# Designing an antibody against a Digenea EF-hand protein

The target is an EF-hand domain-containing protein from Digenea.

Target sequence: MENPFRDAFYAYAKTRRGLVTLNYEMIEAMLTRAGLFTPPAFNESVFQREFKRAYGNTESKERDFQDFTDVCKKVISPCLAKARNISPDEAFKIIQEELIAKQPKSASERIIK

Starting antibody Fv, with the heavy chain (HC) and light chain (LC) each numbered sequentially: VH: QVQLTESGPGLVAPSQSLSITCTVSGFDLEDYNVHWVRQPPGKGLEWLVVIYDDDDKYYNSALKSRLSISKDNSKSQVFLKMNSLQTDDTAMYYCARLRSGRYWGQGTTLTVSS VL: DIELTQSPATLSVTPGDSVSLSCRASQSIILLLHWYQQKSHESPRLLIKYLEARESGIPSRFSGSGSGTDFTLSINSVETEDFGMYFCQQREDDPLTFGGGTKLEIK

The two are predicted to dock like this:
């Protein structure tokens, strides 16, 4: 029932036609806010390149929580793991912790729930 | 390295049409949206139009009847046209990439004067 | 459309003063608001992205803050190269929009 990582996603996402989604630009903003980029090995250019490798030209696609989690696991975790010399599983844990910790407080209101 | 460069006519008479070209390098137009923004002398920035990576388009609603945008991906060029120019269309015109970095061209000046 | 209202329109200061520039949005903005500097005869220069993150190469005297509809660009100890125009810009909702700008000028 309780899922702090999903609640953090909802703090950044918008409701569109009954669906709670966000796109690439908001994900890049989330990584920036959470301090997850680790230059030079993991910056905006690296993220865009690796995102494009995994998903093609789908930056405008609106993504729900499951799709966002897939981006975290397939793109962000490997990039962060490489940049910080840690395992992908440890990287994914850090991503969750930082996104939860750094979420916008007012935007996490119960109206999304 | 990402660059955008505008080229246009400089001086145009009222009621005529503006045609300006944005030439890009350091990225593919199939991967990024390109925006046009103008700035009248001594005033603020006004967004005009975006052409998306997939060729979709979205126009400033107040100007939509006078604007058109197109691109040629193979030439790395974006084309802006504006019809029925008036003196208050006098401005610096910029093209810009506003995602994954924020890159602006140097701008091209349009003067609409009889 | 999200309207951005900047105040004051002009701010006259002496180098060394600290200042705050206001940007107010007509609708709530979660994260996609940026601050630009523009000097005479130049294109806009990104200072702050995503509310609070300084762009690479921007001095630490620049900072962004705010949430909801109220946002602030702060400049601690203004330097002579800081005089010029400052704009906020949003991409939270289409169409993207700019504030009307604040002119920072020498007193």
């Amino acid at each position: 029932m309780e899922n702090p990582f999903r609640d953090a996603f909802y703090a950044y996402a918008k409701t569109r036609r009954g669906l709670v989604t966000l796109n690439y630009e908001m994900i890049e903003a989330m990584l920036t806010r959470a301090g997850l980029f680790t230059p030079p090995a993991f910056n905006e250019s690296v993220f865009q390149r690796e995102f494009k490798r995994a998903y093609g030209n789908t930056e405008s696609k609106e993504r729900d929580f499951q799709d966002f989690t897939d981006v975290c696991k397939k793109v962000i975790s490997p990039c962060l793991a490489k940049a910080r010399n840690i395992s992908p599983d440890e990287a994914f844990k850090i991503i969750q912790e930082e996104l939860i910790a750094k979420q916008p407080k007012s935007a996490s209101e119960r109206i999304i729930k | 390295q990402v660059q955008l460069t505008e080229s246009g006519p400089g001086l145009v008479a009222p009621s005529q049409s503006l045609s300006i070209t944005c030439t890009v390098s350091g990225f593919d137009l199939e991967d990024y949206n390109v925006h046009w923004v103008r700035q009248p002398p001594g005033k603020g920035l006004e967004w005009l139009v975006v052409i998306y990576d997939d060729d979709d388009k979205y126009y400033n609603s107040a100007l939509k009847s006078r604007l058109s945008i197109s691109k040629d991906n193979s030439k790395s060029q974006v084309f802006l046209k504006m019809n029925s120019l008036q003196t208050d269309d006098t401005a610096m015109y910029y093209c810009a990439r506003l995602r994954s970095g924020r890159y602006w061209g140097q701008g091209t000046t349009l003067t609409v004067s009889s | 459309d999200i309207e951005l209202t900047q105040s004051p329109a002009t701010l006259s200061v002496t180098p060394g003063d600290s200042v705050s520039l206001s940007c107010r949005a007509s609708q709530s903005i979660i994260l996609l608001l940026h601050w630009y500097q523009q000097k005479s005869h130049e294109s806009p220069r990104l200072l702050i992205k995503y509310l609070e993150a300084r762009e690479s190469g921007i001095p630490s005297r620049f900072s962004g803050s705010g949430s909801g509809t109220d946002f602030t660009l702060s400049i601690n100890s203004v330097e002579t190269e800081d005089f010029g125009m400052y704009f906020c810009q949003q991409r939270e909702d289409d169409p993207l929009t700019f504030g009307g700008g604040t002119k920072l000028e020498i007193k």

All structures and binding outcomes here come from computed models of the complex, not from measurements.

## CDR-L1 and CDR-H3

Q: In round 1, is complex formation predicted to be favoured or disfavoured by LC L32D?

A: Strongly disfavoured. LC L32, in CDR-L1, rests against target E25 and M26 on a helix. With aspartate, the antibody has no reliable placement. A nonpolar contact has probably given way to a negative charge beside a glutamate. The starting design remains the running best.

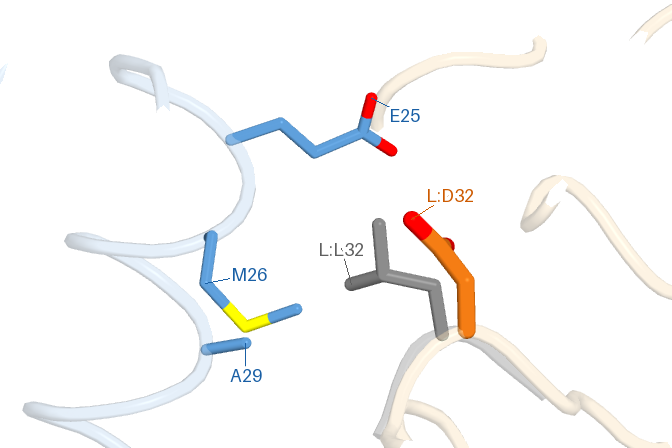
LC L32D overlaid on the earlier pose near target E25, M26 and A29, with the old side chain gray, the new one orange and target residues blue. Dashes in these pictures mark polar contacts in a single prediction; the discussion ignores those that don't recur across predictions.

Q: Does HC S100G improve predicted binding in round 2, or is it a liability?

A: Neither; it's about neutral. This CDR-H3 serine hydrogen-bonds to target E28, whereas glycine only grazes E28, E44 and S45. New contacts elsewhere, including those of HC E30 and D53 with target N57, may offset the loss. Serine stays.

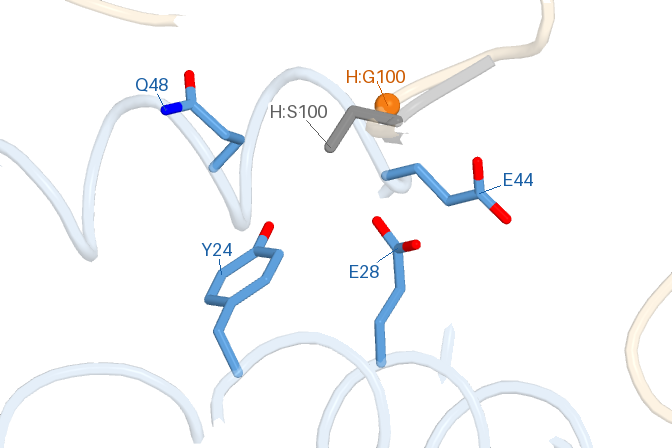
HC S100G with target Y24, E28, E44 and Q48.

Q: Is round 3's HC R99S variant predicted to strengthen or weaken binding?

A: Predicted to strengthen it. The CDR-H3 arginine lies against target E59 without forming a salt bridge, while serine hydrogen-bonds to it. HC N33 also bonds to E59, and HC Y52 and D53 meet target S60 and N57. The smaller side chain may let this target loop settle closer. This becomes the running best.

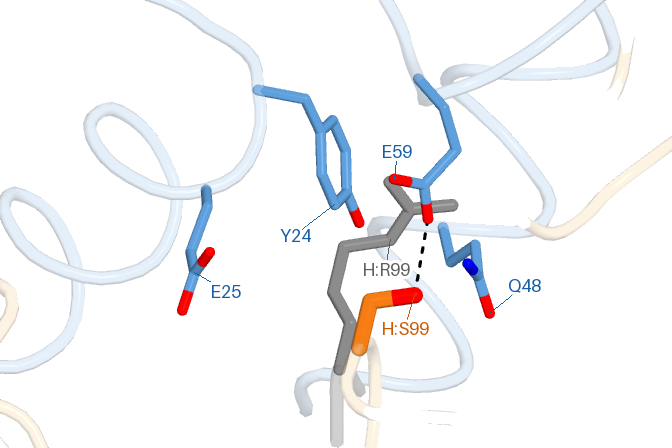
HC R99S with target Y24, E25, Q48 and E59.

## The light chain's helical contact surface

Q: In round 4, do the models favour or disfavour complex formation with LC L51I?

A: Neither; formation is essentially unaffected. Neither leucine nor its isomer makes lasting target contact from this CDR-L2 position. HC Y52 loses touch with target S60, at no evident cost. The replacement is not kept.

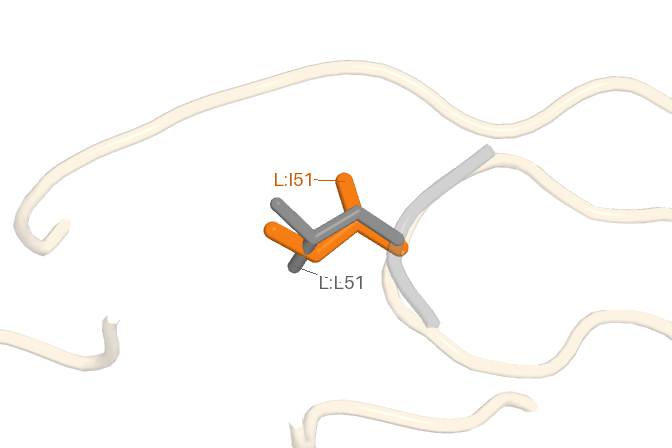
LC L51I, with no target residue close enough to show.

Q: Is LC L51's neighbour different: does LC Y50T improve predicted binding in round 5, or is it a liability?

A: It's a liability. The tyrosine spans target E25, E28, A29 and T32 and hydrogen-bonds to E28. Threonine reaches only A29 and T32. Although LC L31 gains contact with target M30, HC R102 and LC H34 lose their bonds to target E25, as HC N33 does to E59. The ring's reach seems to steady the wider interface, and tyrosine stays.

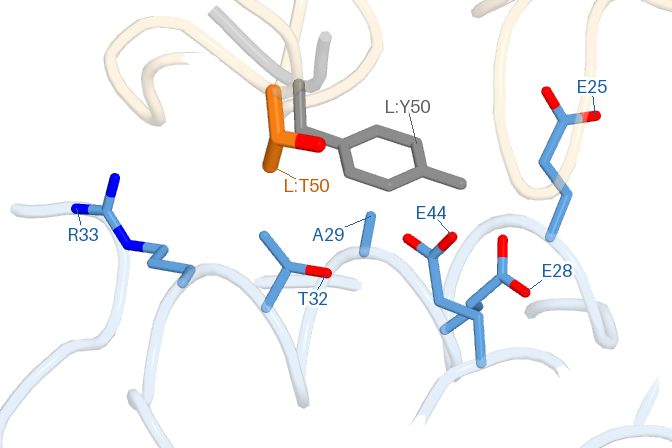
LC Y50T with target E25, E28, A29, T32, R33 and E44.

Q: In round 6, is LC L31K predicted to strengthen or weaken binding?

A: Predicted to weaken it greatly. This CDR-L1 leucine nestles among target Y12, M26, A29 and R33. With lysine, no dependable arrangement emerges. Placing a positive charge in a largely hydrophobic patch, next to an arginine, is the likely cost. Leucine stays.

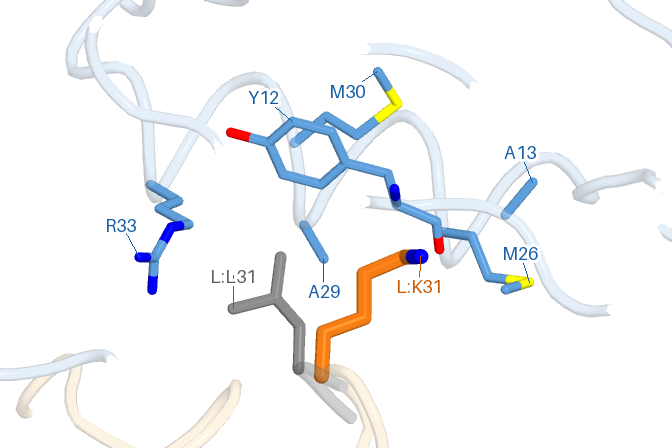
LC L31K with target Y12, A13, M26, A29, M30 and R33.

## Charged and nonpolar positions across both chains

Q: Is modelled complex formation favoured or disfavoured by HC R97D in round 7?

A: Strongly disfavoured. HC R97, at the base of CDR-H3, has no persistent target contact, yet reversing its charge leaves the complex poorly defined. Direct contacts don't explain this; the arginine may support the loop's shape. It is retained.

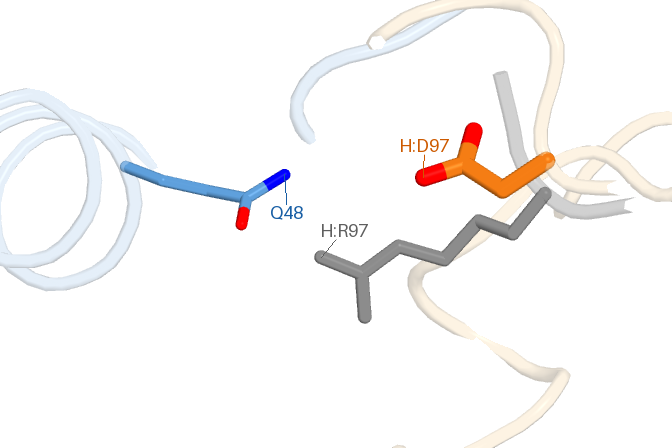
HC R97D overlaid on the earlier pose near target Q48.

Q: Round 8 combines HC R97M and LC L32Y. Does the pair improve predicted binding, or is it a liability?

A: It's a severe liability. Methionine removes the charge from CDR-H3's base, and tyrosine adds bulk where leucine meets target E25 and M26. No trustworthy pose results, and this round cannot apportion the blame. Both are discarded.

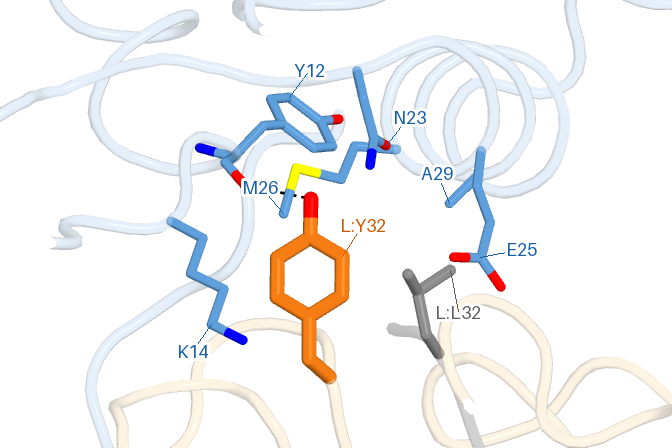
The LC L32Y replacement with target Y12, K14, N23, E25, M26 and A29.

Q: Is HC R102K, in round 9, predicted to strengthen or weaken binding?

A: Neither; predicted binding stays about the same. Lysine preserves this CDR-H3 position's salt bridge to target E25, suggesting that either positive side chain serves. HC D53 adds hydrogen bonds to the backbone of target T58 and E59, with no clear benefit. The running best keeps arginine.

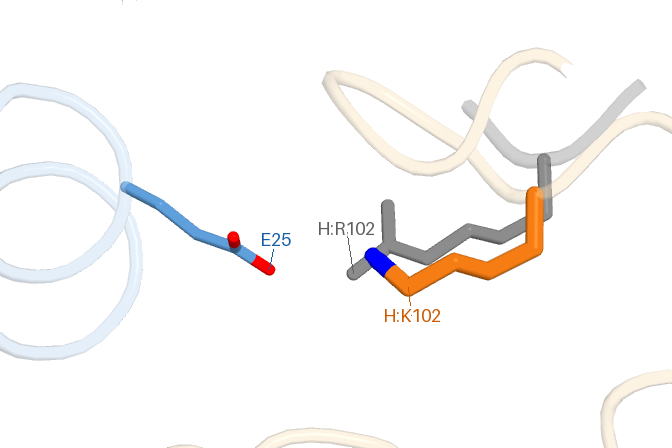
HC R102K with target E25.

Q: In round 10, is complex formation predicted to be favoured or disfavoured by LC K49M?

A: Strongly disfavoured. This framework lysine forms a salt bridge with target E44. Methionine still touches E44 but cannot pair with its charge, and hydrogen bonds from HC N33 to target E59 and LC H34 to target E25 disappear. Similar length apparently cannot substitute for charge, so lysine stays.

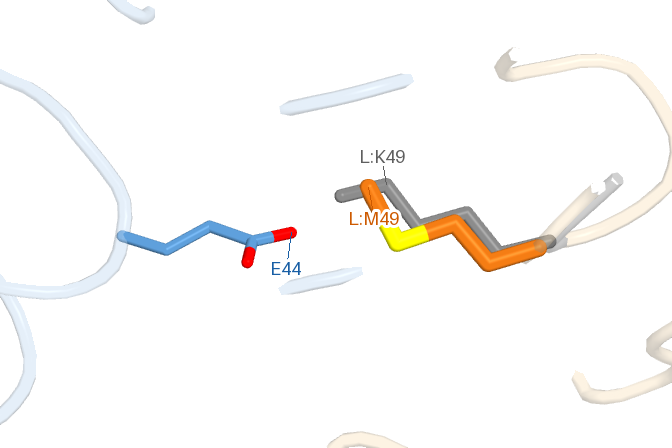
LC K49M with target E44.

Q: Do HC D54E and LC K49S together improve predicted binding in round 11, or are they a liability?

A: They're a major liability. HC D54, in CDR-H2, has no regular target partner, while LC K49 pairs with target E44. The variant cannot be positioned with confidence. Losing the lysine's charge would fit round 10, but the replacements' separate effects are unknown. Neither is kept.

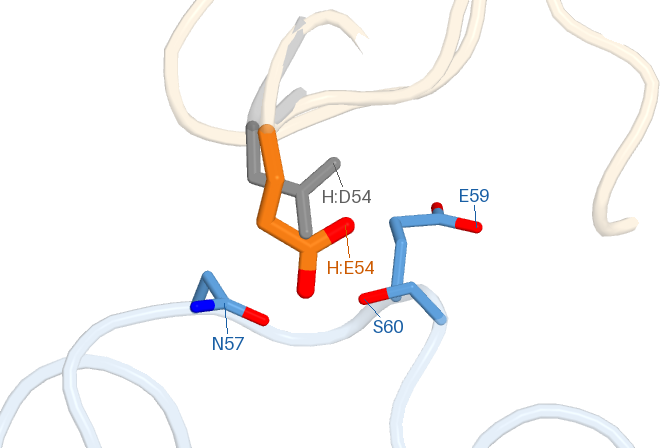
HC D54E overlaid on the earlier pose near target N57, E59 and S60.

Q: In round 12, is LC L32Y alone predicted to strengthen or weaken binding?

A: Predicted to weaken it greatly. Where leucine meets target E25 and M26, tyrosine touches K14, M26 and A29 and hydrogen-bonds to the Y12 backbone. The heavy chain gains polar contacts, but LC I30 loses target Y12 and K14, and HC D53 loses N57. The ring seems to crowd its neighbour. Taken with round 1, this suggests a site suited to a medium-sized nonpolar residue. Leucine stays.

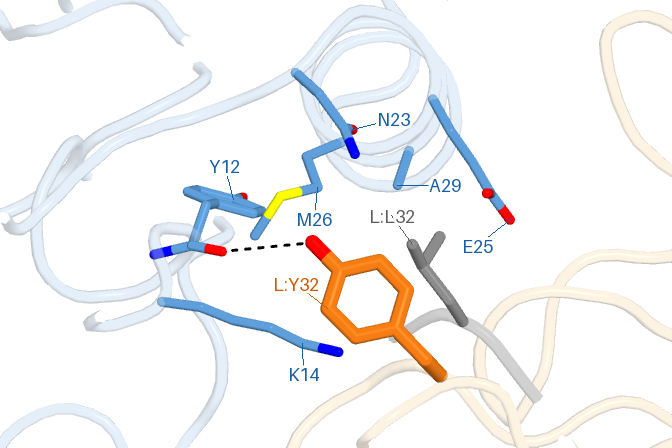
LC L32Y with target Y12, K14, N23, E25, M26 and A29.

## Heavy-chain loops and CDR-L3

Q: Do the models favour or disfavour complex formation with HC Y52K in round 13?

A: They favour it. The CDR-H2 tyrosine leans on target S60, which lysine only brushes, and HC D53 loses contact with target N57. These contacts don't explain the gain. A positive charge may suit the loop bearing target E59, though no salt bridge appears. This becomes the running best.

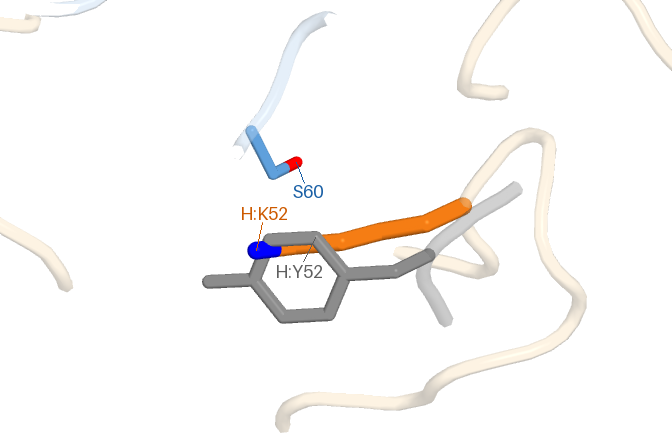
HC Y52K with target S60.

Q: In round 14, does HC G101R improve predicted binding, or is it a liability?

A: Neither; it's neutral. In this CDR-H3 position, neither the running best's glycine nor the arginine engages the target consistently. An added charge without a partner seems to offer little, and glycine stays.

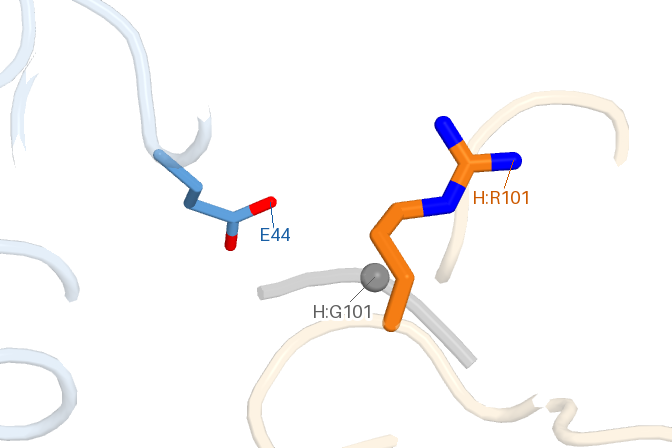
HC G101R with target E44.

Q: Are HC D28E and LC R91S, combined in round 15, predicted to strengthen or weaken binding?

A: Predicted to strengthen it. HC position 28, in CDR-H1, makes no lasting target contact with either acid. In CDR-L3, arginine's close contact and salt bridge with target E25 give way to a serine hydrogen bond. A smaller partner may fit better, since HC R102 also pairs with E25, but neither replacement is tested alone. Both join the running best.

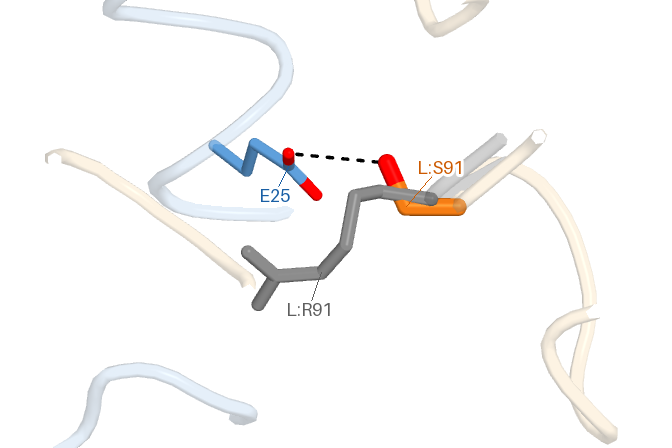
The LC R91S replacement with target E25.

## What this target wants from a binder

The best design overall carries HC D28E, Y52K and R99S with LC R91S. Its modelled interface is confident, and its predicted binding is far better than the starting design's.

Final sequences: VH: QVQLTESGPGLVAPSQSLSITCTVSGFELEDYNVHWVRQPPGKGLEWLVVIKDDDDKYYNSALKSRLSISKDNSKSQVFLKMNSLQTDDTAMYYCARLSSGRYWGQGTTLTVSS VL: DIELTQSPATLSVTPGDSVSLSCRASQSIILLLHWYQQKSHESPRLLIKYLEARESGIPSRFSGSGSGTDFTLSINSVETEDFGMYFCQQSEDDPLTFGGGTKLEIK

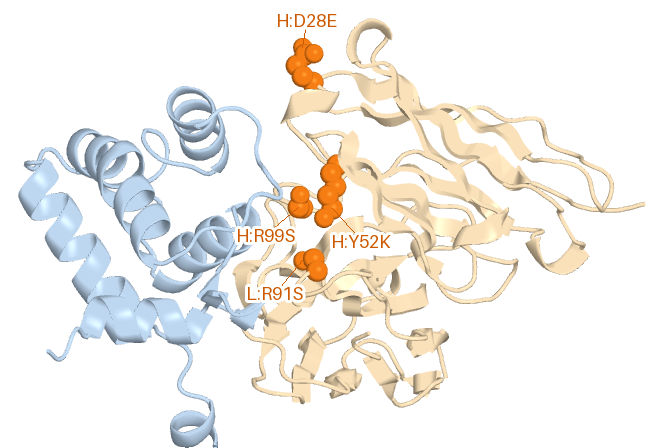
The whole final complex, with the target pale blue, the binder pale orange and side chains that differ from the start as orange spheres.

The predictions favour a nonpolar core of LC I30, L31 and L32 over the patch around target Y12 and M26, with LC Y50 reaching along the helix and hydrogen-bonding to target E28. Around it, they favour positive side chains at LC 49 for target E44 and HC 102 for target E25. Serine suits HC 99, facing target E59, and lysine suits HC 52, beside target S60. Serine at LC 91 also fits, though its evidence comes from a paired replacement.

Other contacts in the final model go untested: LC E92 and D93 pair with target K14, HC D31 with target K52, HC Y32 with target Q48, and HC D53 with the target's T58–S60 loop.

The predictions argue against charge at LC 31 or 32, an aromatic ring at LC 32, shrinking LC Y50, neutralising LC K49, and reversing the charge of HC R97, even though that residue has no steady contact with the target.